# Antibody variants against protoporphyrinogen oxidase

The antibody covers a patch of loops and neighbouring helix and strand residues on protoporphyrinogen oxidase from Gammaproteobacteria, where two tyrosines sit among several basic side chains. The structures and binding effects described here may be plausible, but all are computed rather than measured.

Target sequence: MKTLILFSTRDGQTREIASYLASELKELGIQTDVANVHRIEEPQWENYDRVVIGASIRYGHYHSAFQEFVKKHATRLNSMPSAFYSVNLVARKPEKRTPQTNSYARKFLMNSQWRPDRCAVIAGALALPTLSLV

Starting Fv, heavy and light chains: VH: QVQLVQSGAEVKKPGASVKVSCKGSGYTFTKYNIHWVRQAPGQRLEWIGEIDPLYDETKYNQKFKGRVTLTVDISASTAYMELSSLRSEDTAVYYCARDGGDTEIRSLGIWGQGTLVTVSS VL: DVVMTQSPLSLPVTPGEPASISCRSSQSLLQYDVDTFLNWYLQKPGQSPQLLIYGVSNRDSGVPDRFSGSGSGTDFTLKISRVEAEDVGVYYCMQGLELPPTFGQGTKVEIK

Computed backbone of the complex, before any changes:
Amino acid sequence: MKTLILFSTRDGQTREIASYLASELKELGIQTDVANVHRIEEPQWENYDRVVIGASIRYGHYHSAFQEFVKKHATRLNSMPSAFYSVNLVARKPEKRTPQTNSYARKFLMNSQWRPDRCAVIAGALALPTLSLV
Amino acid sequence: QVQLVQSGAEVKKPGASVKVSCKGSGYTFTKYNIHWVRQAPGQRLEWIGEIDPLYDETKYNQKFKGRVTLTVDISASTAYMELSSLRSEDTAVYYCARDGGDTEIRSLGIWGQGTLVTVSS
Amino acid sequence: DVVMTQSPLSLPVTPGEPASISCRSSQSLLQYDVDTFLNWYLQKPGQSPQLLIYGVSNRDSGVPDRFSGSGSGTDFTLKISRVEAEDVGVYYCMQGLELPPTFGQGTKVEIK
């Protein structure tokens, strides 16, 4: 069982979350590869049983490279267990991380062909004791 | 203790170029975009462009297309704005600014002290 | 470009009295049903601009609670409940949604 963890980061937080997930999965005996979406064009999909993709918002948008990656690979992503996590960059008021903030992830996914099995929003200082491990 | 410190005032002739520096301190330089904004005497603030230091990606106000170049030196935590083919109407105070705490809306929360650029014959 | 229009452009005030500044955008600044990209700045005499309010109504850290922002879509208001001498300067609204980001003309607040 091998998990691919992809990230698109603007300030490094999304990478830190990806590293945390990889460390937790390793403790469960699950092999993982971690890669930056901006630096990988074609994953060797046949090597993986599932995929986790994280991305951060800036100025109301996910980075165009992330959006293009999802557009290009939607069919493959839909053919396997997948999860998405959305990271706010830096926020001054935690109440802005409400269901309204989730609308960025929801609207993005509605406009894409990718249908992840799970979606989460992560905001502020990282606290991930129970982000889904499977 | 987050600071943006800009280079000193410049006097230039029409047709010359100017390069203004903006050194950031007290934070991780690649976490935030740097914006450039100018203010001519008695005029409103005018956005010039922004740069993402992590990816070296720029957006420019089309008004300045072809005359402005934004760059960064990550090892020095410094952003630069170069404006070429200067005209007298480019006389202004030039500011660098960093995003504030909510980067989803361009809430320019940290500003440099400004650099006066005077263009005169 | 999105046009930001402030009113009034000059606002003489008596200390202790309220002040109100209007800002209108030529198009909606609300993205989806989530964020409104409207910010307010104060430029005190001889200083750089400083952020007061972001996202319509959120005070920046250290900004006194006598400052408040409100509005929706295209119409926005900055209020000062009781003006103090240190509040003099030029107030700008700014939209951050569409490129290029644009500022209003400024409202000069000064003591009568």

Numbering is sequential along each chain, and antibody residues are marked heavy or light. At the start, the heavy loops gather around target R58 and Y59, while CDR-L1 covers target Y104. Each mutant is compared with the parent sequence, the best design so far.

## 1. Heavy Y55L

Heavy Y55L sharply reduces predicted binding. This CDR-H2 tyrosine hydrogen-bonds to the backbone of target T9 and rests against target T9, H38 and H63. The mutant cannot be placed reliably, plausibly because leucine supplies neither the hydroxyl nor the flat ring.

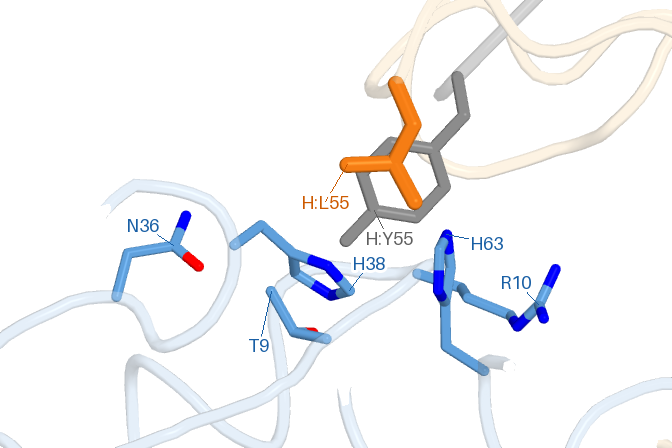
Heavy Y55L, old side chain gray and new orange, with target T9, R10, N36, H38 and H63 in blue. Only one of the repeated predictions is pictured each time, with dashes for its possible hydrogen bonds; the text follows the consensus of the predictions, so the two can differ.

## 2. Heavy E104D

With heavy E104D, in CDR-H3, the design ranks worse. Glutamate touches target I57 and pairs its backbone with target G60, whereas aspartate does both with target Y59. Heavy T103 gains contacts with target I57 and N88, apparently too little to offset the shorter side chain.

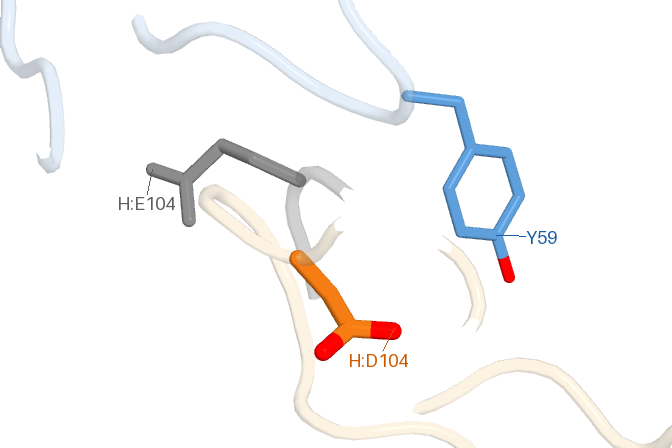
Heavy E104D beside target Y59, with the old binder laid onto the new pose.

## 3. Heavy E50Y and heavy G100Q

Together, heavy E50Y and heavy G100Q rank far worse. Heavy E50 in CDR-H2 only grazes target Y59, and heavy G100 in CDR-H3 has no consistent contact. No dependable pose emerges. Added bulk may disturb the loops, but neither swap can be singled out.

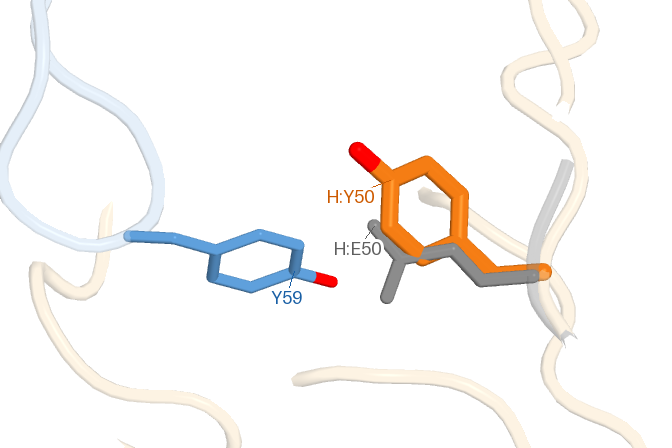
Heavy E50Y near target Y59, with the mutant laid onto the earlier pose.

## 4. Heavy E57T

Predicted binding is greatly reduced by heavy E57T. The CDR-H2 glutamate lies against target H63 and hydrogen-bonds to it. Threonine may be too short to keep that link, though the mutant's placement is too uncertain to tell.

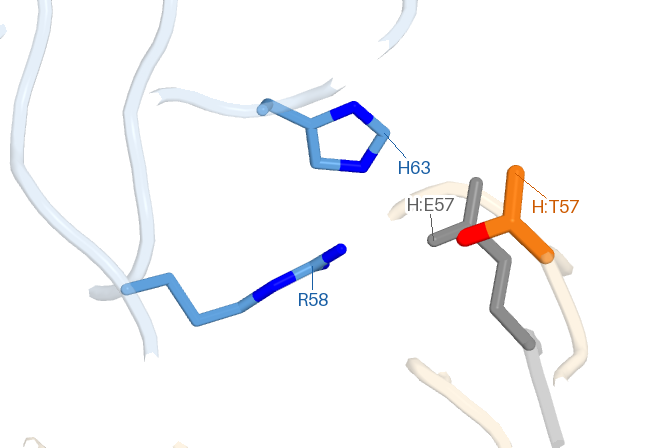
Heavy E57T with target R58 and H63.

## 5. Light Y32W

Light Y32W leaves predicted binding essentially unchanged. The larger CDR-L1 ring keeps target Y104 and K107 and adds target S103, while heavy E104 gains target N88 and L89. The extra contact brings no clear benefit, so tyrosine stays.

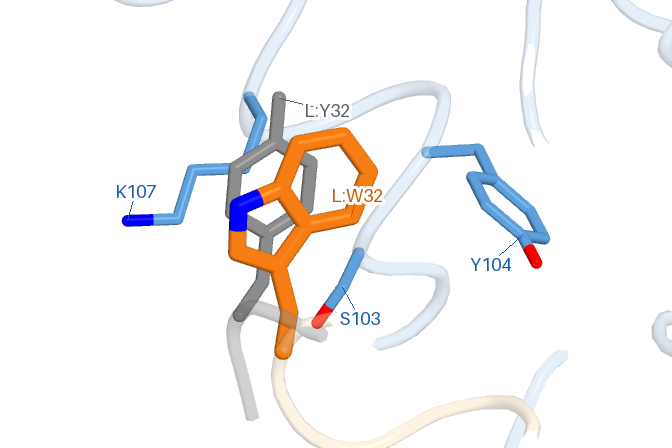
Light Y32W with target S103, Y104 and K107.

## 6. Heavy L54E

The heavy L54E mutant ranks about level with the parent sequence. This CDR-H2 position trades packing against target R10 for a salt bridge to target R15. Heavy Y55 loses target H63 and heavy E104 loses target I57, so gains and losses may cancel.

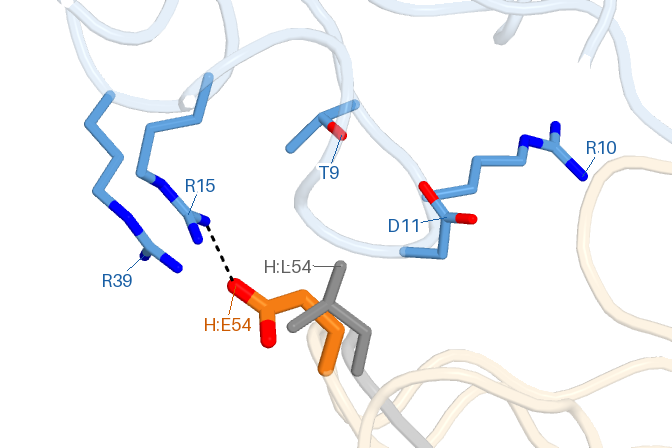
Heavy L54E with target T9, R10, D11, R15 and R39.

## 7. Heavy E50N and light V34L

Pairing heavy E50N with light V34L strongly reduces predicted binding. In the parent sequence, heavy E50 brushes target Y59 and light V34 in CDR-L1 touches target Q100 and Y104; the mutant has no trustworthy pose. Mutant 3 also replaces heavy E50, which casts suspicion on that position without isolating it.

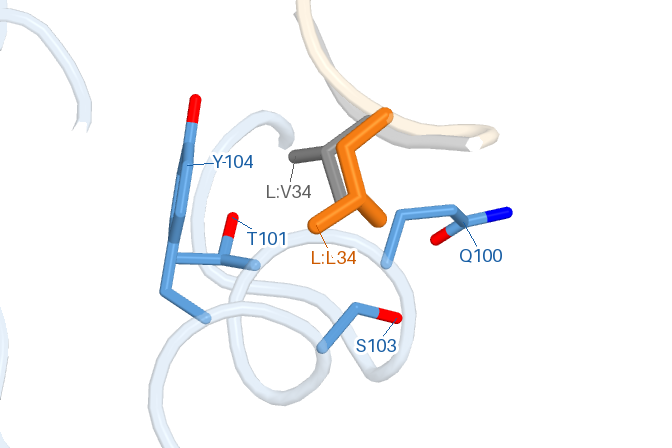
Light V34L with target Q100, T101, S103 and Y104, the mutant laid onto the earlier pose.

## 8. Heavy K31Y and heavy T103Y

Heavy K31Y with heavy T103Y ranks about the same. The CDR-H1 tyrosine keeps the contact with target D11 and the backbone hydrogen bond to target R58, and adds target G12. In CDR-H3, the other tyrosine firms up a faint contact with target L89, but heavy E57 loses its packing against target H63.

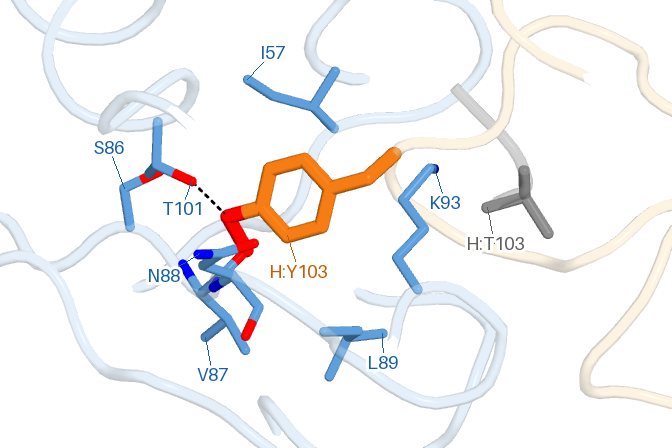
Heavy T103Y near target I57, N88 and L89, with the old binder laid onto the new pose.

## 9. Heavy R106V

Predicted binding holds roughly steady with heavy R106V. Valine in CDR-H3 meets target Y59 as arginine does, but the pose shifts. Heavy K31 and N33 lose their hydrogen bonds to the target, perhaps offset by new ones from heavy E50 to target Y59 and heavy Y55 to target N36.

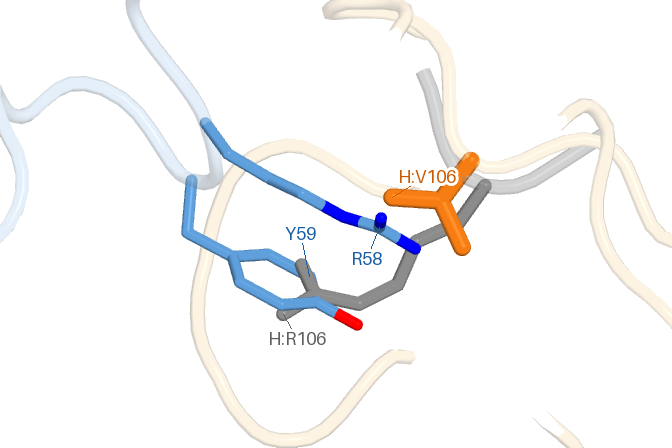
Heavy R106V with target R58 and Y59, the old binder laid onto the new pose.

## 10. Light D35N

Light D35N improves predicted binding and enters the parent sequence. The neutral CDR-L1 amide keeps the hydrogen bond to target Y104, though not the packing. Heavy L54 loses target R10, while heavy E104 gains target N88 and L89, including a hydrogen bond to the latter's backbone. Mutant 5 makes those same gains without benefit, so removing the charge may be what helps.

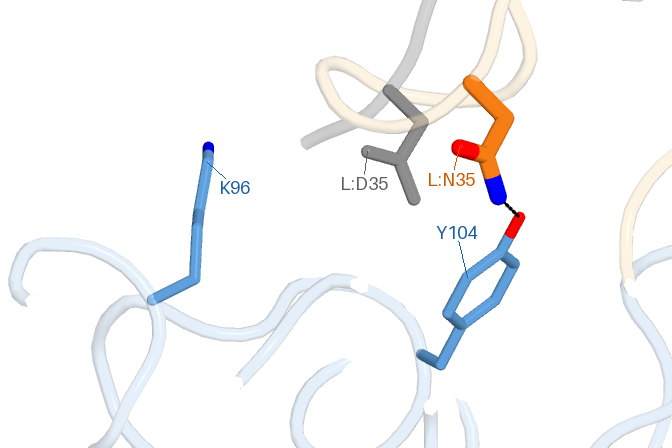
Light D35N with target K96 and Y104.

## 11. Heavy R106H

Heavy R106H ranks far worse. Arginine lies against target Y59, and with histidine the complex cannot be modelled with confidence. Since valine is tolerated here, the ring's shape or polarity is a likelier cause than the lost charge.

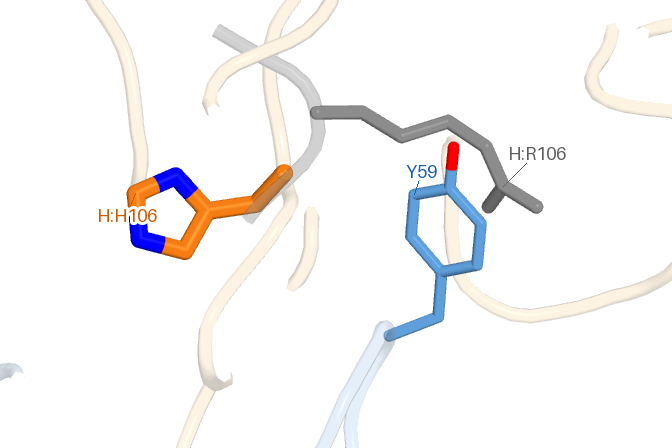
Heavy R106H beside target Y59.

## 12. Light Y32E

After light Y32E, predicted binding is about unchanged. Like tyrosine, glutamate touches target Y104 and K107. It also forms a salt bridge to that lysine and a backbone hydrogen bond to target S103, which may just compensate for the missing ring. The swap is not kept.

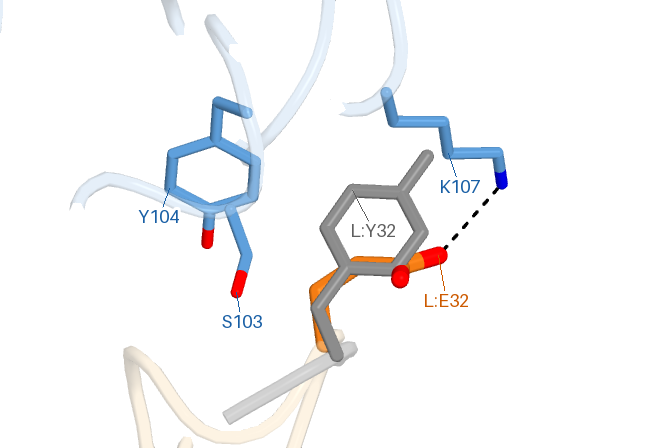
Light Y32E with target S103, Y104 and K107.

## 13. Light V34M

The light V34M mutant ranks better and becomes the parent sequence. Valine at this stage contacts target V90, S103 and Y104. Methionine keeps all three and reaches target K96 and N102, suggesting that a long, flexible, nonpolar chain fills this space more completely.

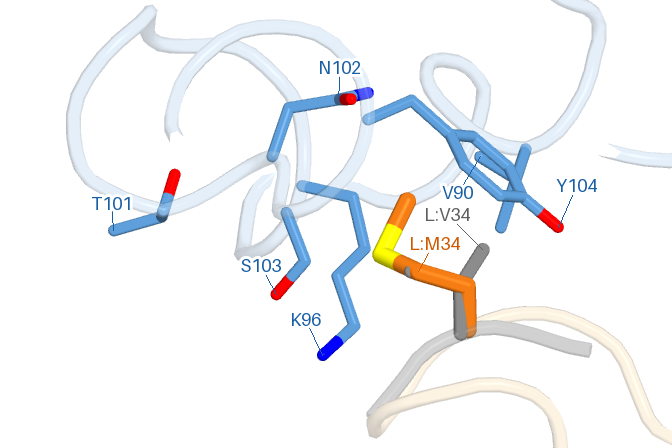
Light V34M among target V90, K96, T101, N102, S103 and Y104.

## 14. Heavy E104L

Predicted binding is reduced with heavy E104L. Leucine retains the backbone pairing with target Y59 and packing against target L89, but loses target N88 and the hydrogen bond to the target L89 backbone. Taken with mutant 2, this suggests that both length and a polar tip matter.

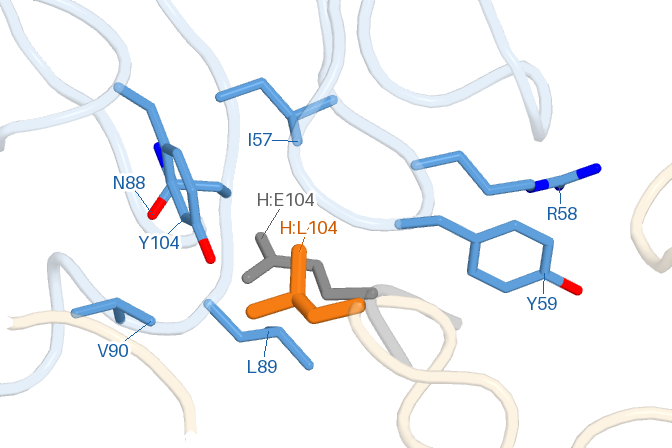
Heavy E104L near target I57, Y59, N88 and L89.

## 15. Heavy N33D and heavy G101E

Heavy N33D and heavy G101E together improve predicted binding, and both are carried forward. In CDR-H1, aspartate keeps asparagine's contacts with target Y59 and replaces a hydrogen bond to target R58 with salt bridges to target R10 and R58. Heavy Y55 also gains target R10, N36 and R39. Heavy position 101 in CDR-H3 only skims target L89 before and after, so charge pairing is the likelier explanation, although neither swap is tested alone.

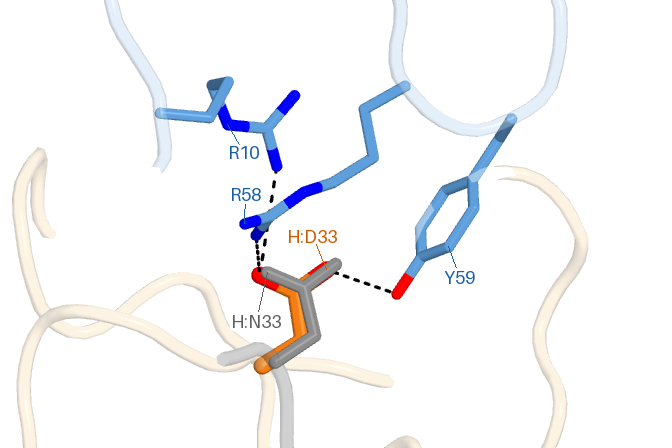
Heavy N33D with target R10, R58 and Y59.

## 16. Heavy Y32W

Heavy Y32W makes no clear difference to the ranking and is not retained. Either ring at this CDR-H1 position makes only marginal contact with target R58. Elsewhere, a new salt bridge from heavy D102 to target R92 comes with lost packing at target R10 and I57.

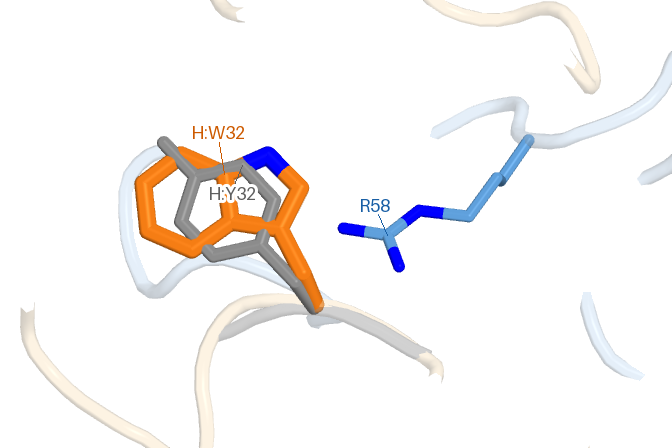
Heavy Y32W beside target R58.

## 17. Light Q31H and light M34D

Combining light Q31H and light M34D greatly reduces predicted binding. Histidine preserves glutamine's contacts with target G60 but loses its hydrogen bond to target Y104. Aspartate gives up methionine's broad packing and scarcely reaches target K96, to which light D33 also loses a backbone hydrogen bond. Lost nonpolar contact is a plausible cause, but either CDR-L1 swap could contribute.

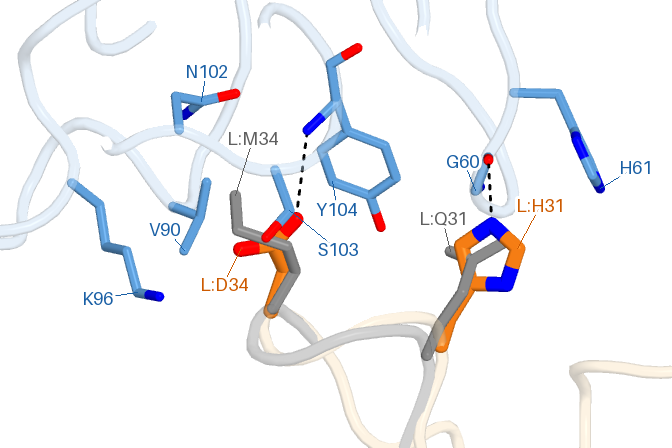
Light Q31H and M34D near target G60, V90, K96, N102, S103 and Y104.

## What the target wants from a binder

The best design carries heavy N33D and G101E with light V34M and D35N. It ranks far better than the start, and its interface is predicted with confidence.

Final sequence: VH: QVQLVQSGAEVKKPGASVKVSCKGSGYTFTKYDIHWVRQAPGQRLEWIGEIDPLYDETKYNQKFKGRVTLTVDISASTAYMELSSLRSEDTAVYYCARDGEDTEIRSLGIWGQGTLVTVSS VL: DVVMTQSPLSLPVTPGEPASISCRSSQSLLQYDMNTFLNWYLQKPGQSPQLLIYGVSNRDSGVPDRFSGSGSGTDFTLKISRVEAEDVGVYYCMQGLELPPTFGQGTKVEIK

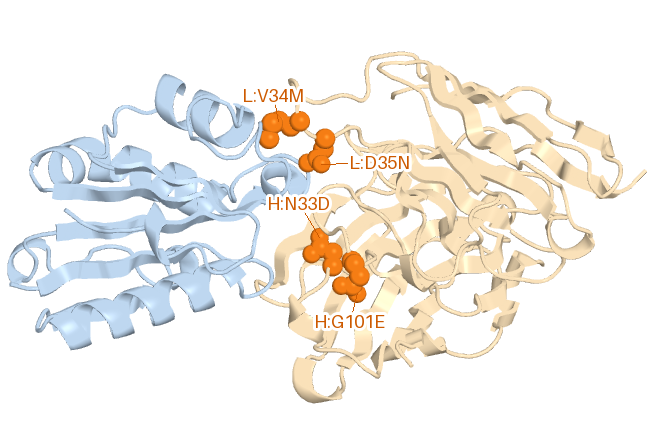
The final complex, target pale blue and binder pale orange, with side chains that differ from the start as orange spheres.

The predictions favor surrounding both target tyrosines. Target Y59 takes hydrogen bonds from heavy D33, H35 and D99, with heavy R106 and light F37 alongside. Around target Y104, the favored set is neutral amides at light 31 and 35 and a long nonpolar side chain at light 34.

Next to target R10 and R58, an acid at heavy 33 appears to suit, though it is tested only with heavy E101. The models also prefer tyrosine at heavy 55, glutamate at heavy 57 for target H63, and glutamate at heavy 104 for target N88 and L89. Light 32 and heavy 31, 32, 54 and 103 accept the swaps tried without clear gain, so an added ring or salt bridge does not guarantee improvement.

The predictions argue against leucine at heavy 55, threonine at heavy 57, a shorter or nonpolar residue at heavy 104, and histidine at heavy 106. Replacing heavy E50 or putting an acid at light 34 also looks risky, although that evidence comes only from paired swaps.